Tuning a minibinder against a Kribbella kinase

The target is a kinase from Kribbella, or possibly one domain of it. The site is a mostly helical surface, with a patch of nonpolar side chains bordered by charged and polar ones, and a strand and loops alongside.

Target sequence: MIRQPILFLTVGLPCTGKTTAARRIEVEHGALRLTKDEWVKALYGHENPDSAQRVIEGRLIEIGLRSLELGNNVVIDYGLWSRDERSALRQAAADLGARVEMLYFELPATEQRKRLDQRQAEAPHTTWPMSDEELAEWSASIEIPNPGELDGTEPIDAPPPGFTTWDAWRTSHWPPTVS

The starting design is a minibinder of 64 residues: SGFQILLNKIMEFAKKVGNSDFALEILYEIVDDLKGAKNEEEALESIKKAVDEFIKIYEKKKKR

Predicted complex (target, then binder):
Amino acid sequence: MIRQPILFLTVGLPCTGKTTAARRIEVEHGALRLTKDEWVKALYGHENPDSAQRVIEGRLIEIGLRSLELGNNVVIDYGLWSRDERSALRQAAADLGARVEMLYFELPATEQRKRLDQRQAEAPHTTWPMSDEELAEWSASIEIPNPGELDGTEPIDAPPPGFTTWDAWRTSHWPPTVS
Amino acid sequence: SGFQILLNKIMEFAKKVGNSDFALEILYEIVDDLKGAKNEEEALESIKKAVDEFIKIYEKKKKR
């Protein structure tokens, strides 16, 4: 009997503990860990990736979903601030017969700032510098998951207007090529 | 998992060479190859071949 694979989604702003949890999931569940900040830093260093970031994210998602389809656990450690991103991934997992475990991470802004400053000072190649204004904008941008989304009891939304499927939305949001 | 080992190899290669165009291209090739794989063994072998070929091509071009 084959165990149902799990897609783990770590949700939150930078330096809230989500990547630490994603690393734990990697070890404890034998999961493929896709931490987008590591990939963006590895590929672009301190340069701004512009539109290439969404392509990197999309390519890693496709690799992750294929691994999930083949029976592996996967953790997507992207932040996933929008409900649409989370709904698209919940639908992709459901289409593959996988279970979703969503984990939300938050800290007070002052504690988050402390951790961001410490990380930048200790490992400047693993983080992006961030201003207080950017942190405030990011905190305002996250759509906080409600309990039903977190525990999976809430039905997955219909795709937004203009999209008949979540796959179409996902391909538009995370395009396969830079162009 | 085998996927994790191979993806880590790509990330470490990208860090070493500092050339994002090659690393982005290898991810594209992997996505494309995975569409045709029938099982995990075939998928991992396809990824391994793509990674090895891209590293080899990059090292050959760097010698010129």

At the start, the binder's first helix lays F3, L7, I10, M11 and A14 across a stretch of the target that includes L32, W39, A42 and L43. Its second helix sets L24, L27, I30, V31 and L34 along the target helix running through I56, R59, I63 and R66. Its third reaches the target's N72. All structures and effects described here come from computation, with no experimental measurement behind them.

Mutant 1. L34->I, in the binder's second helix, ranks better than the starting design. Like the leucine, the isoleucine rests against the target's I63 and R66, and its backbone hydrogen-bonds to R66. The difference appears elsewhere, as the binder's F3 now reaches the target's I63. The altered branching may let the nonpolar groups settle more snugly around that residue. This mutant becomes the running best.

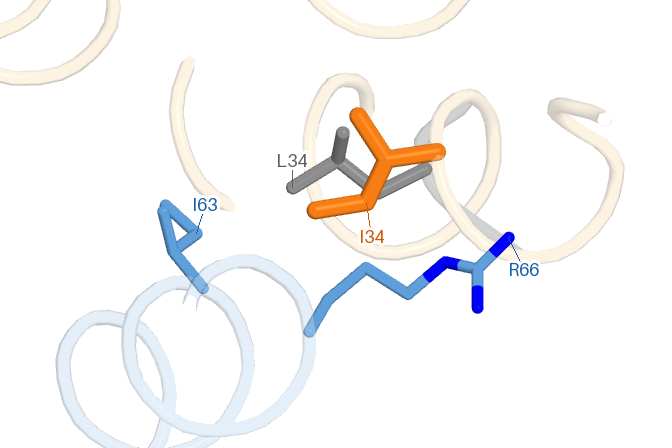
L34->I beside the target's I63 and R66, with the old side chain in gray, the new one in orange and target residues in blue. The close-ups each come from a single predicted structure, whose polar contacts are dashed; the text counts only contacts that most of the models share.

Mutant 2. With A37->R, in the loop after the binder's second helix, computed binding goes down. The backbone hydrogen bond to the target's R66 survives, and the binder's F3 gains the target's L70, but the arginine adds no contact of its own. A positive charge so near R66 may be unfavorable. The alanine stays.

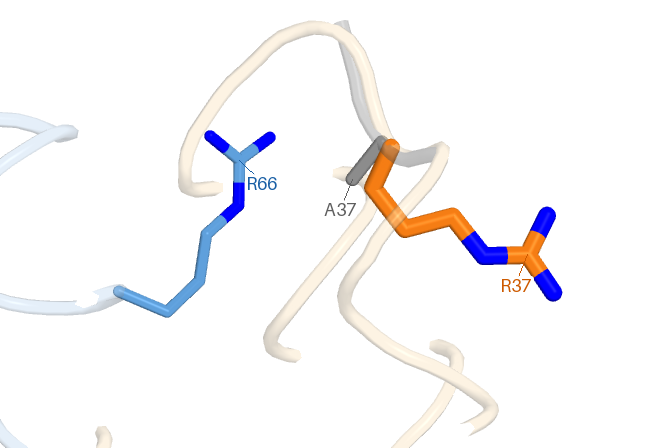
A37->R, shown with the target's R66.

Mutant 3. Predicted affinity is lower for F3->L, in the binder's first helix. Phenylalanine spans the target's L32, I63 and S67, whereas leucine reaches only L32. A new salt bridge between the binder's K35 and the target's E62 apparently cannot make up for the surface the broad ring covers, and F3 is retained.

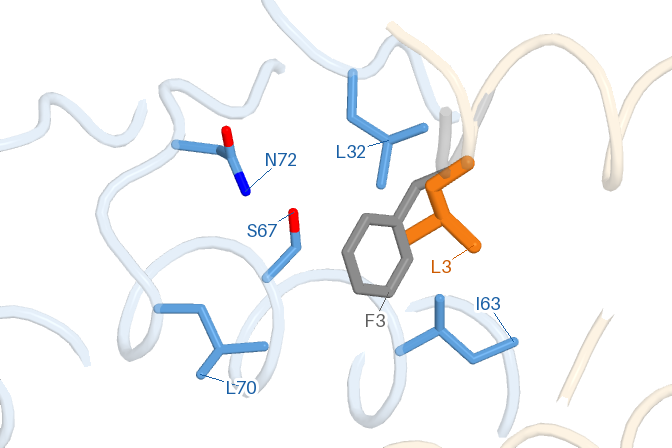
F3->L among the target's L32, I63, S67, L70 and N72.

Mutant 4. Y28->R, in the binder's second helix, scores above the running best. Both side chains lie against the target's R59, so the contacts do not explain the gain. Arginines can stack despite their like charges, which may be why the pairing is tolerated. R28 is carried forward along with I34.

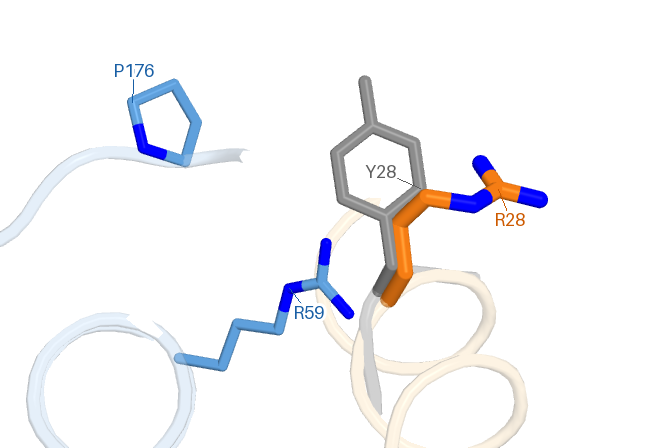
Y28->R next to the target's R59 and P176.

Mutant 5. I10->V, in the binder's first helix, leaves computed binding about the same. Valine is a carbon shorter than isoleucine but still meets the target's W39, suggesting that the extra carbon contributes little. The running best keeps its isoleucine.

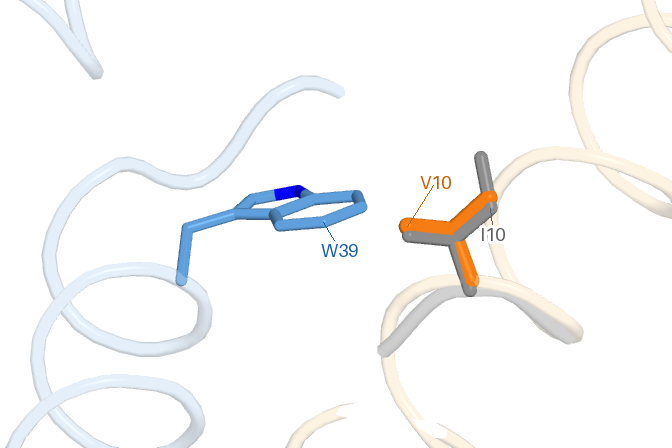
I10->V with the target's W39.

Mutant 6. K15->Y, farther along the same binder helix, ranks about level with the running best. Tyrosine leans on the target's A42 just as lysine does. The small alanine probably offers a ring little more than it offers the carbon chain of a lysine. The replacement is not adopted.

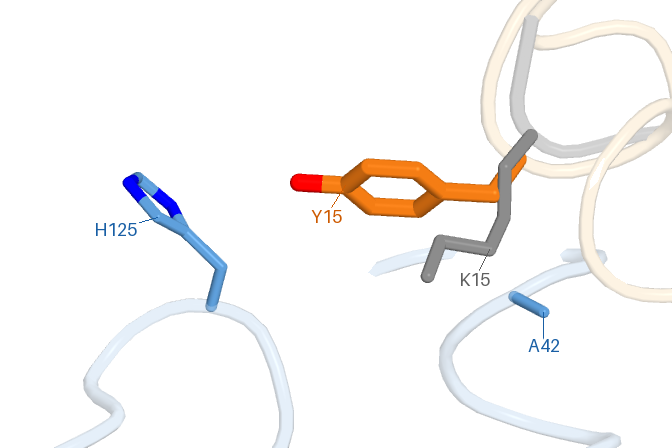
K15->Y near the target's A42 and H125.

Mutant 7. Combining K15->Y with L27->F, in the middle of the binder's second helix, sends computed binding sharply down. Leucine sits against the target's W39, R59 and L60, and phenylalanine adds L43, I56 and I63. Meanwhile, Y15 only grazes the target's A42, and the binder's F3, Q4 and S20 lose the target's I63, E26 and L43, respectively. Since K15->Y alone is neutral, L27->F is the likely cause. Its ring may wedge the surfaces apart, so touching more residues need not mean a better fit. Neither replacement is kept.

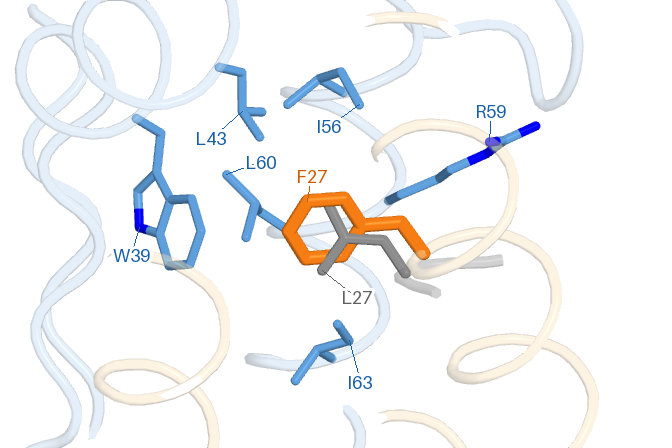
L27->F amid the target's W39, L43, I56, R59, L60 and I63.

Mutant 8. L27->F together with E40->I, in the binder's third helix, is far inferior by the score. The ring adds the target's I63 to the leucine's contacts, while the binder's F3 and S20 again lose the target's I63 and L43. Isoleucine trades the glutamate's hydrogen bond to the target's N72 for nonpolar contact with nearby L70. The recurring losses suggest crowding by the ring, though the missing hydrogen bond may also matter. The running best stands.

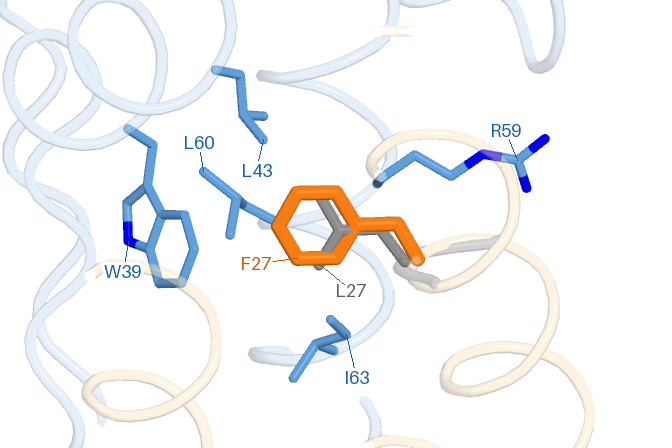
L27->F with the target's W39, L43, R59, L60 and I63.

Mutant 9. Predicted affinity is higher when the binder takes K15->P and E40->D together. Proline gives up most of the lysine's contact with the target's A42, and aspartate keeps the hydrogen bond to the target's N72 with a shorter side chain. The binder's L24 gains the target's V55, while its S20 loses the target's L43. Proline may reshape the end of the first helix, or the less flexible aspartate may be easier to hold in place, but their effects cannot be separated. Both enter the running best.

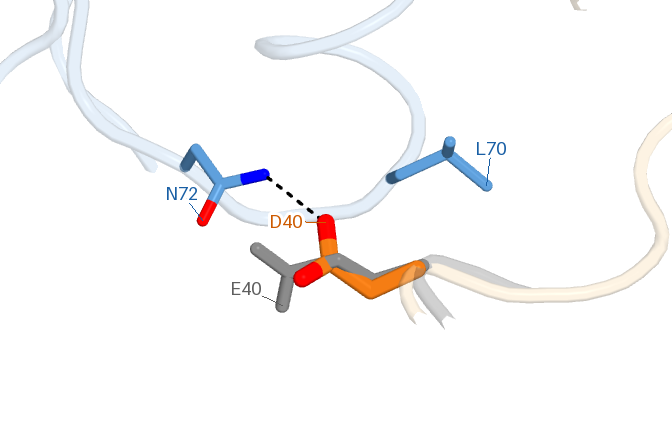
E40->D beside the target's L70 and N72.

Mutant 10. The binder replacement L27->R ranks far worse. The leucine nestles against the target's W39, R59 and L60, but the arginine mutant cannot be placed reliably on the target, so its contacts are unknown. Burying a long, charged side chain among nonpolar groups and beside R59 is plausibly too costly. Leucine remains.

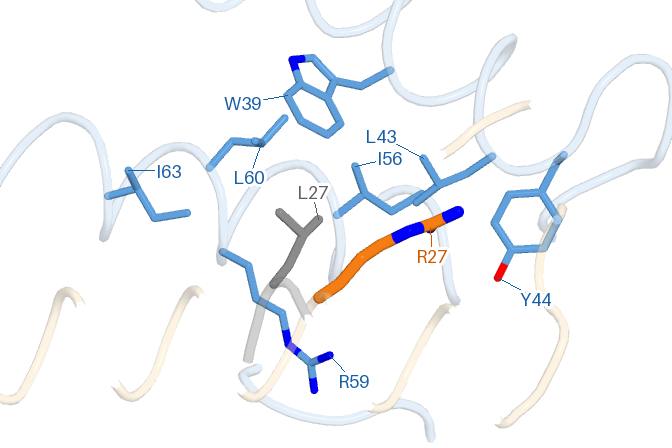
L27->R, laid onto the earlier design's pose, among the target's W39, L43, Y44, I56, R59, L60 and I63.

Mutant 11. D40->T, in the binder's third helix, makes no appreciable difference to predicted affinity. Threonine also hydrogen-bonds to the target's N72, which suggests that a negative charge is not essential here. The binder's Q4 gains contact with the target's R33 and its K35 forms a backbone hydrogen bond to the target's R66, while its F3 loses the target's I63. The running best retains D40.

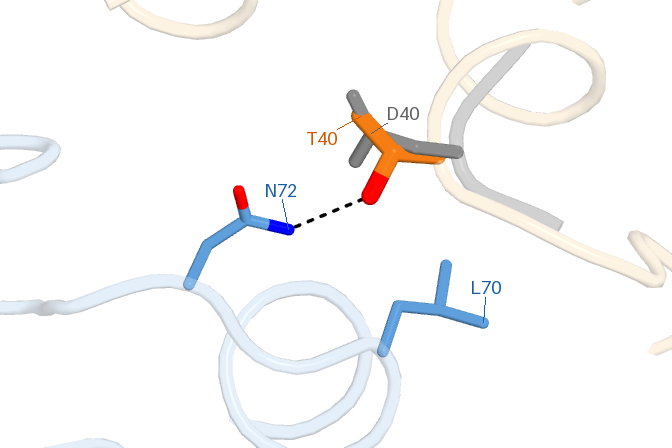
D40->T near the target's L70 and N72.

Mutant 12. L7->I in the binder's first helix, paired with E25->R in its second, scores far below the running best. Isoleucine still meets the target's L32 and W39, and binder position 25 only skims the target's R59 before and after. However, the binder's F3 loses the target's I63, and its L24 no longer rests on the target's V55 and R59. Branching next to the backbone at position 7 may shift the helices, or the new arginine may repel R59. Both replacements are dropped.

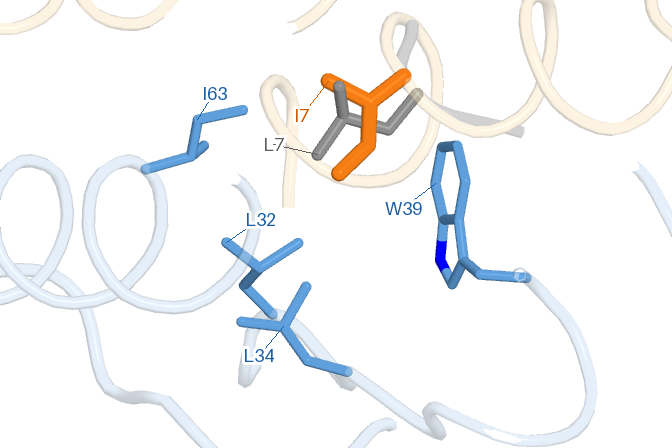
L7->I with the target's L32, L34, W39 and I63.

Mutant 13. With L7->V and E25->S at the same binder positions, computed binding goes down steeply. Valine keeps the target's L32 and W39, and serine remains at the fringe of the target's R59. The binder's P15 settles onto the target's A42, but its F3 and A14 lose the target's I63 and L43. Like the previous mutant, this one combines a beta-branched residue with the loss of a negative charge near R59, so either could be responsible. The running best is unchanged.

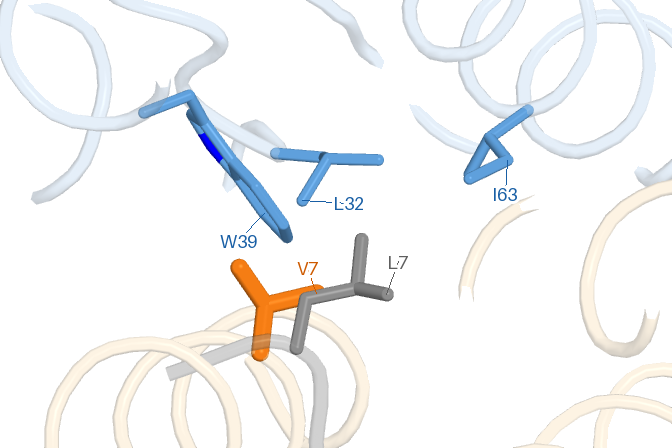
L7->V beside the target's L32, W39 and I63.

Mutant 14. S1->N at the binder's amino terminus and Q4->P in its first helix give a much lower predicted affinity. Where serine hardly reaches the target, asparagine hydrogen-bonds to the backbone of the target's G30 and touches its N72. Proline keeps the target's L32 but forfeits the glutamine's contact with E26 and hydrogen bond to the R33 backbone. The binder's F3 also loses the target's I63. Losing that bond to the strand is a plausible cause, although neither replacement is tested alone. Neither is carried forward.

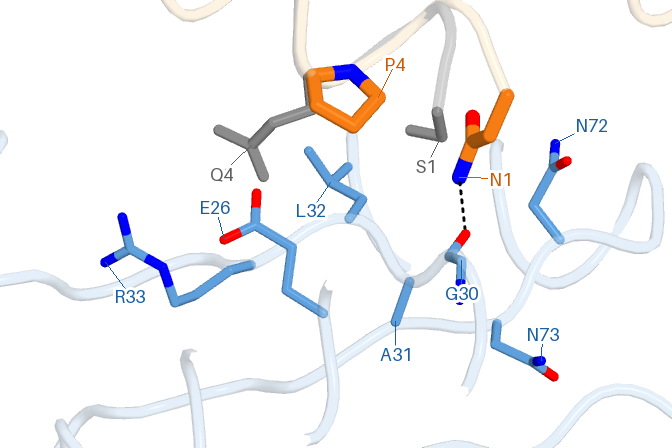
Q4->P and S1->N with the target's E26, G30, A31, L32, R33, N72 and N73.

Mutant 15. A binder carrying F3->D and L27->F is greatly inferior by the score. Aspartate loses the target's I63 and merely brushes its L32 and S67, while the new ring at position 27 adds the target's L43 and I63. The binder's A14, L24 and I30 lose the target's L43, V55 and I63, respectively, though L24 gains the target's Y44 and the binder's K35 forms a salt bridge with the target's E62. A charge on a largely nonpolar patch and crowding at the center may both contribute. The pair is discarded.

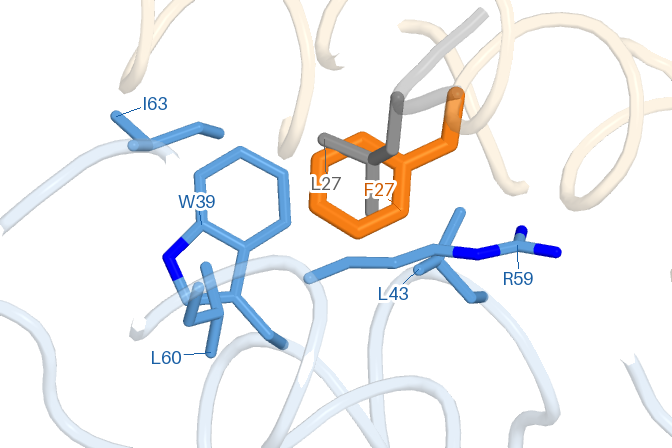
L27->F surrounded by the target's W39, L43, R59, L60 and I63.

Mutant 16. A23->D, in the binder's second helix, ranks worse than the running best. Aspartate contacts the target's L43 as alanine does, and the binder's P15 gains the target's A42. A leucine cannot replace the water that a carboxylate sheds on approaching it, which probably accounts for the decline. The alanine is kept.

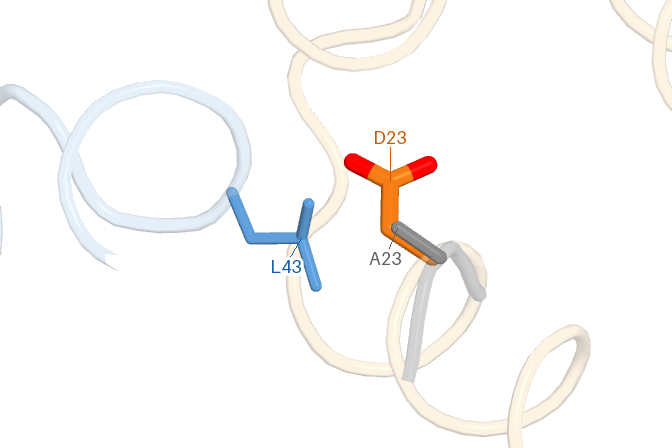
A23->D next to the target's L43.

The overall best is mutant 9, which carries K15->P, Y28->R, L34->I and E40->D. It ranks far better than the starting design, and its interface is predicted with confidence.

Final sequence: SGFQILLNKIMEFAPKVGNSDFALEILREIVDDIKGAKNDEEALESIKKAVDEFIKIYEKKKKR

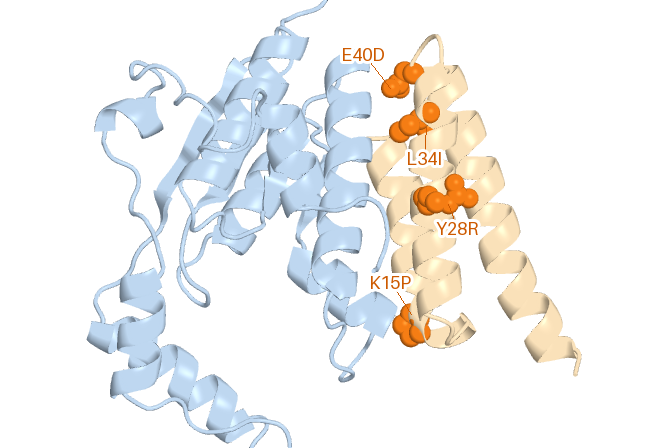
The whole final complex, with the target in pale blue, the binder in pale orange and the side chains that differ from the start as orange spheres.

For this target, the predictions favor a closely fitted nonpolar face built from two helices. On the first, the binder's F3 supplies an aromatic ring across the target's L32, I63 and S67, while its L7, I10 and M11 cover the target's W39, with valine also acceptable at position 10. On the second, the preferred residues are alanine at 23 against the target's L43, leucine at 27 against its W39, R59 and L60, and isoleucine at 34 against its I63 and R66. The binder's L24, I30 and V31 complete this face, though alternatives there are untested.

Around the rim, the predictions favor arginine over tyrosine at binder position 28, and a short hydrogen-bonding residue, aspartate or threonine, at 40 facing the target's N72. The gain from shortening position 40 is seen only together with proline at 15. The best design also keeps its Q4 bonded to the backbone of the target's R33.

The predictions argue against added bulk or charge at binder position 27, a smaller residue at 3, an acid at 23 and arginine at 37. They also disfavor beta-branched residues at 7 combined with loss of the binder's E25, and proline at 4 combined with asparagine at 1, although the cost within each pair remains unassigned.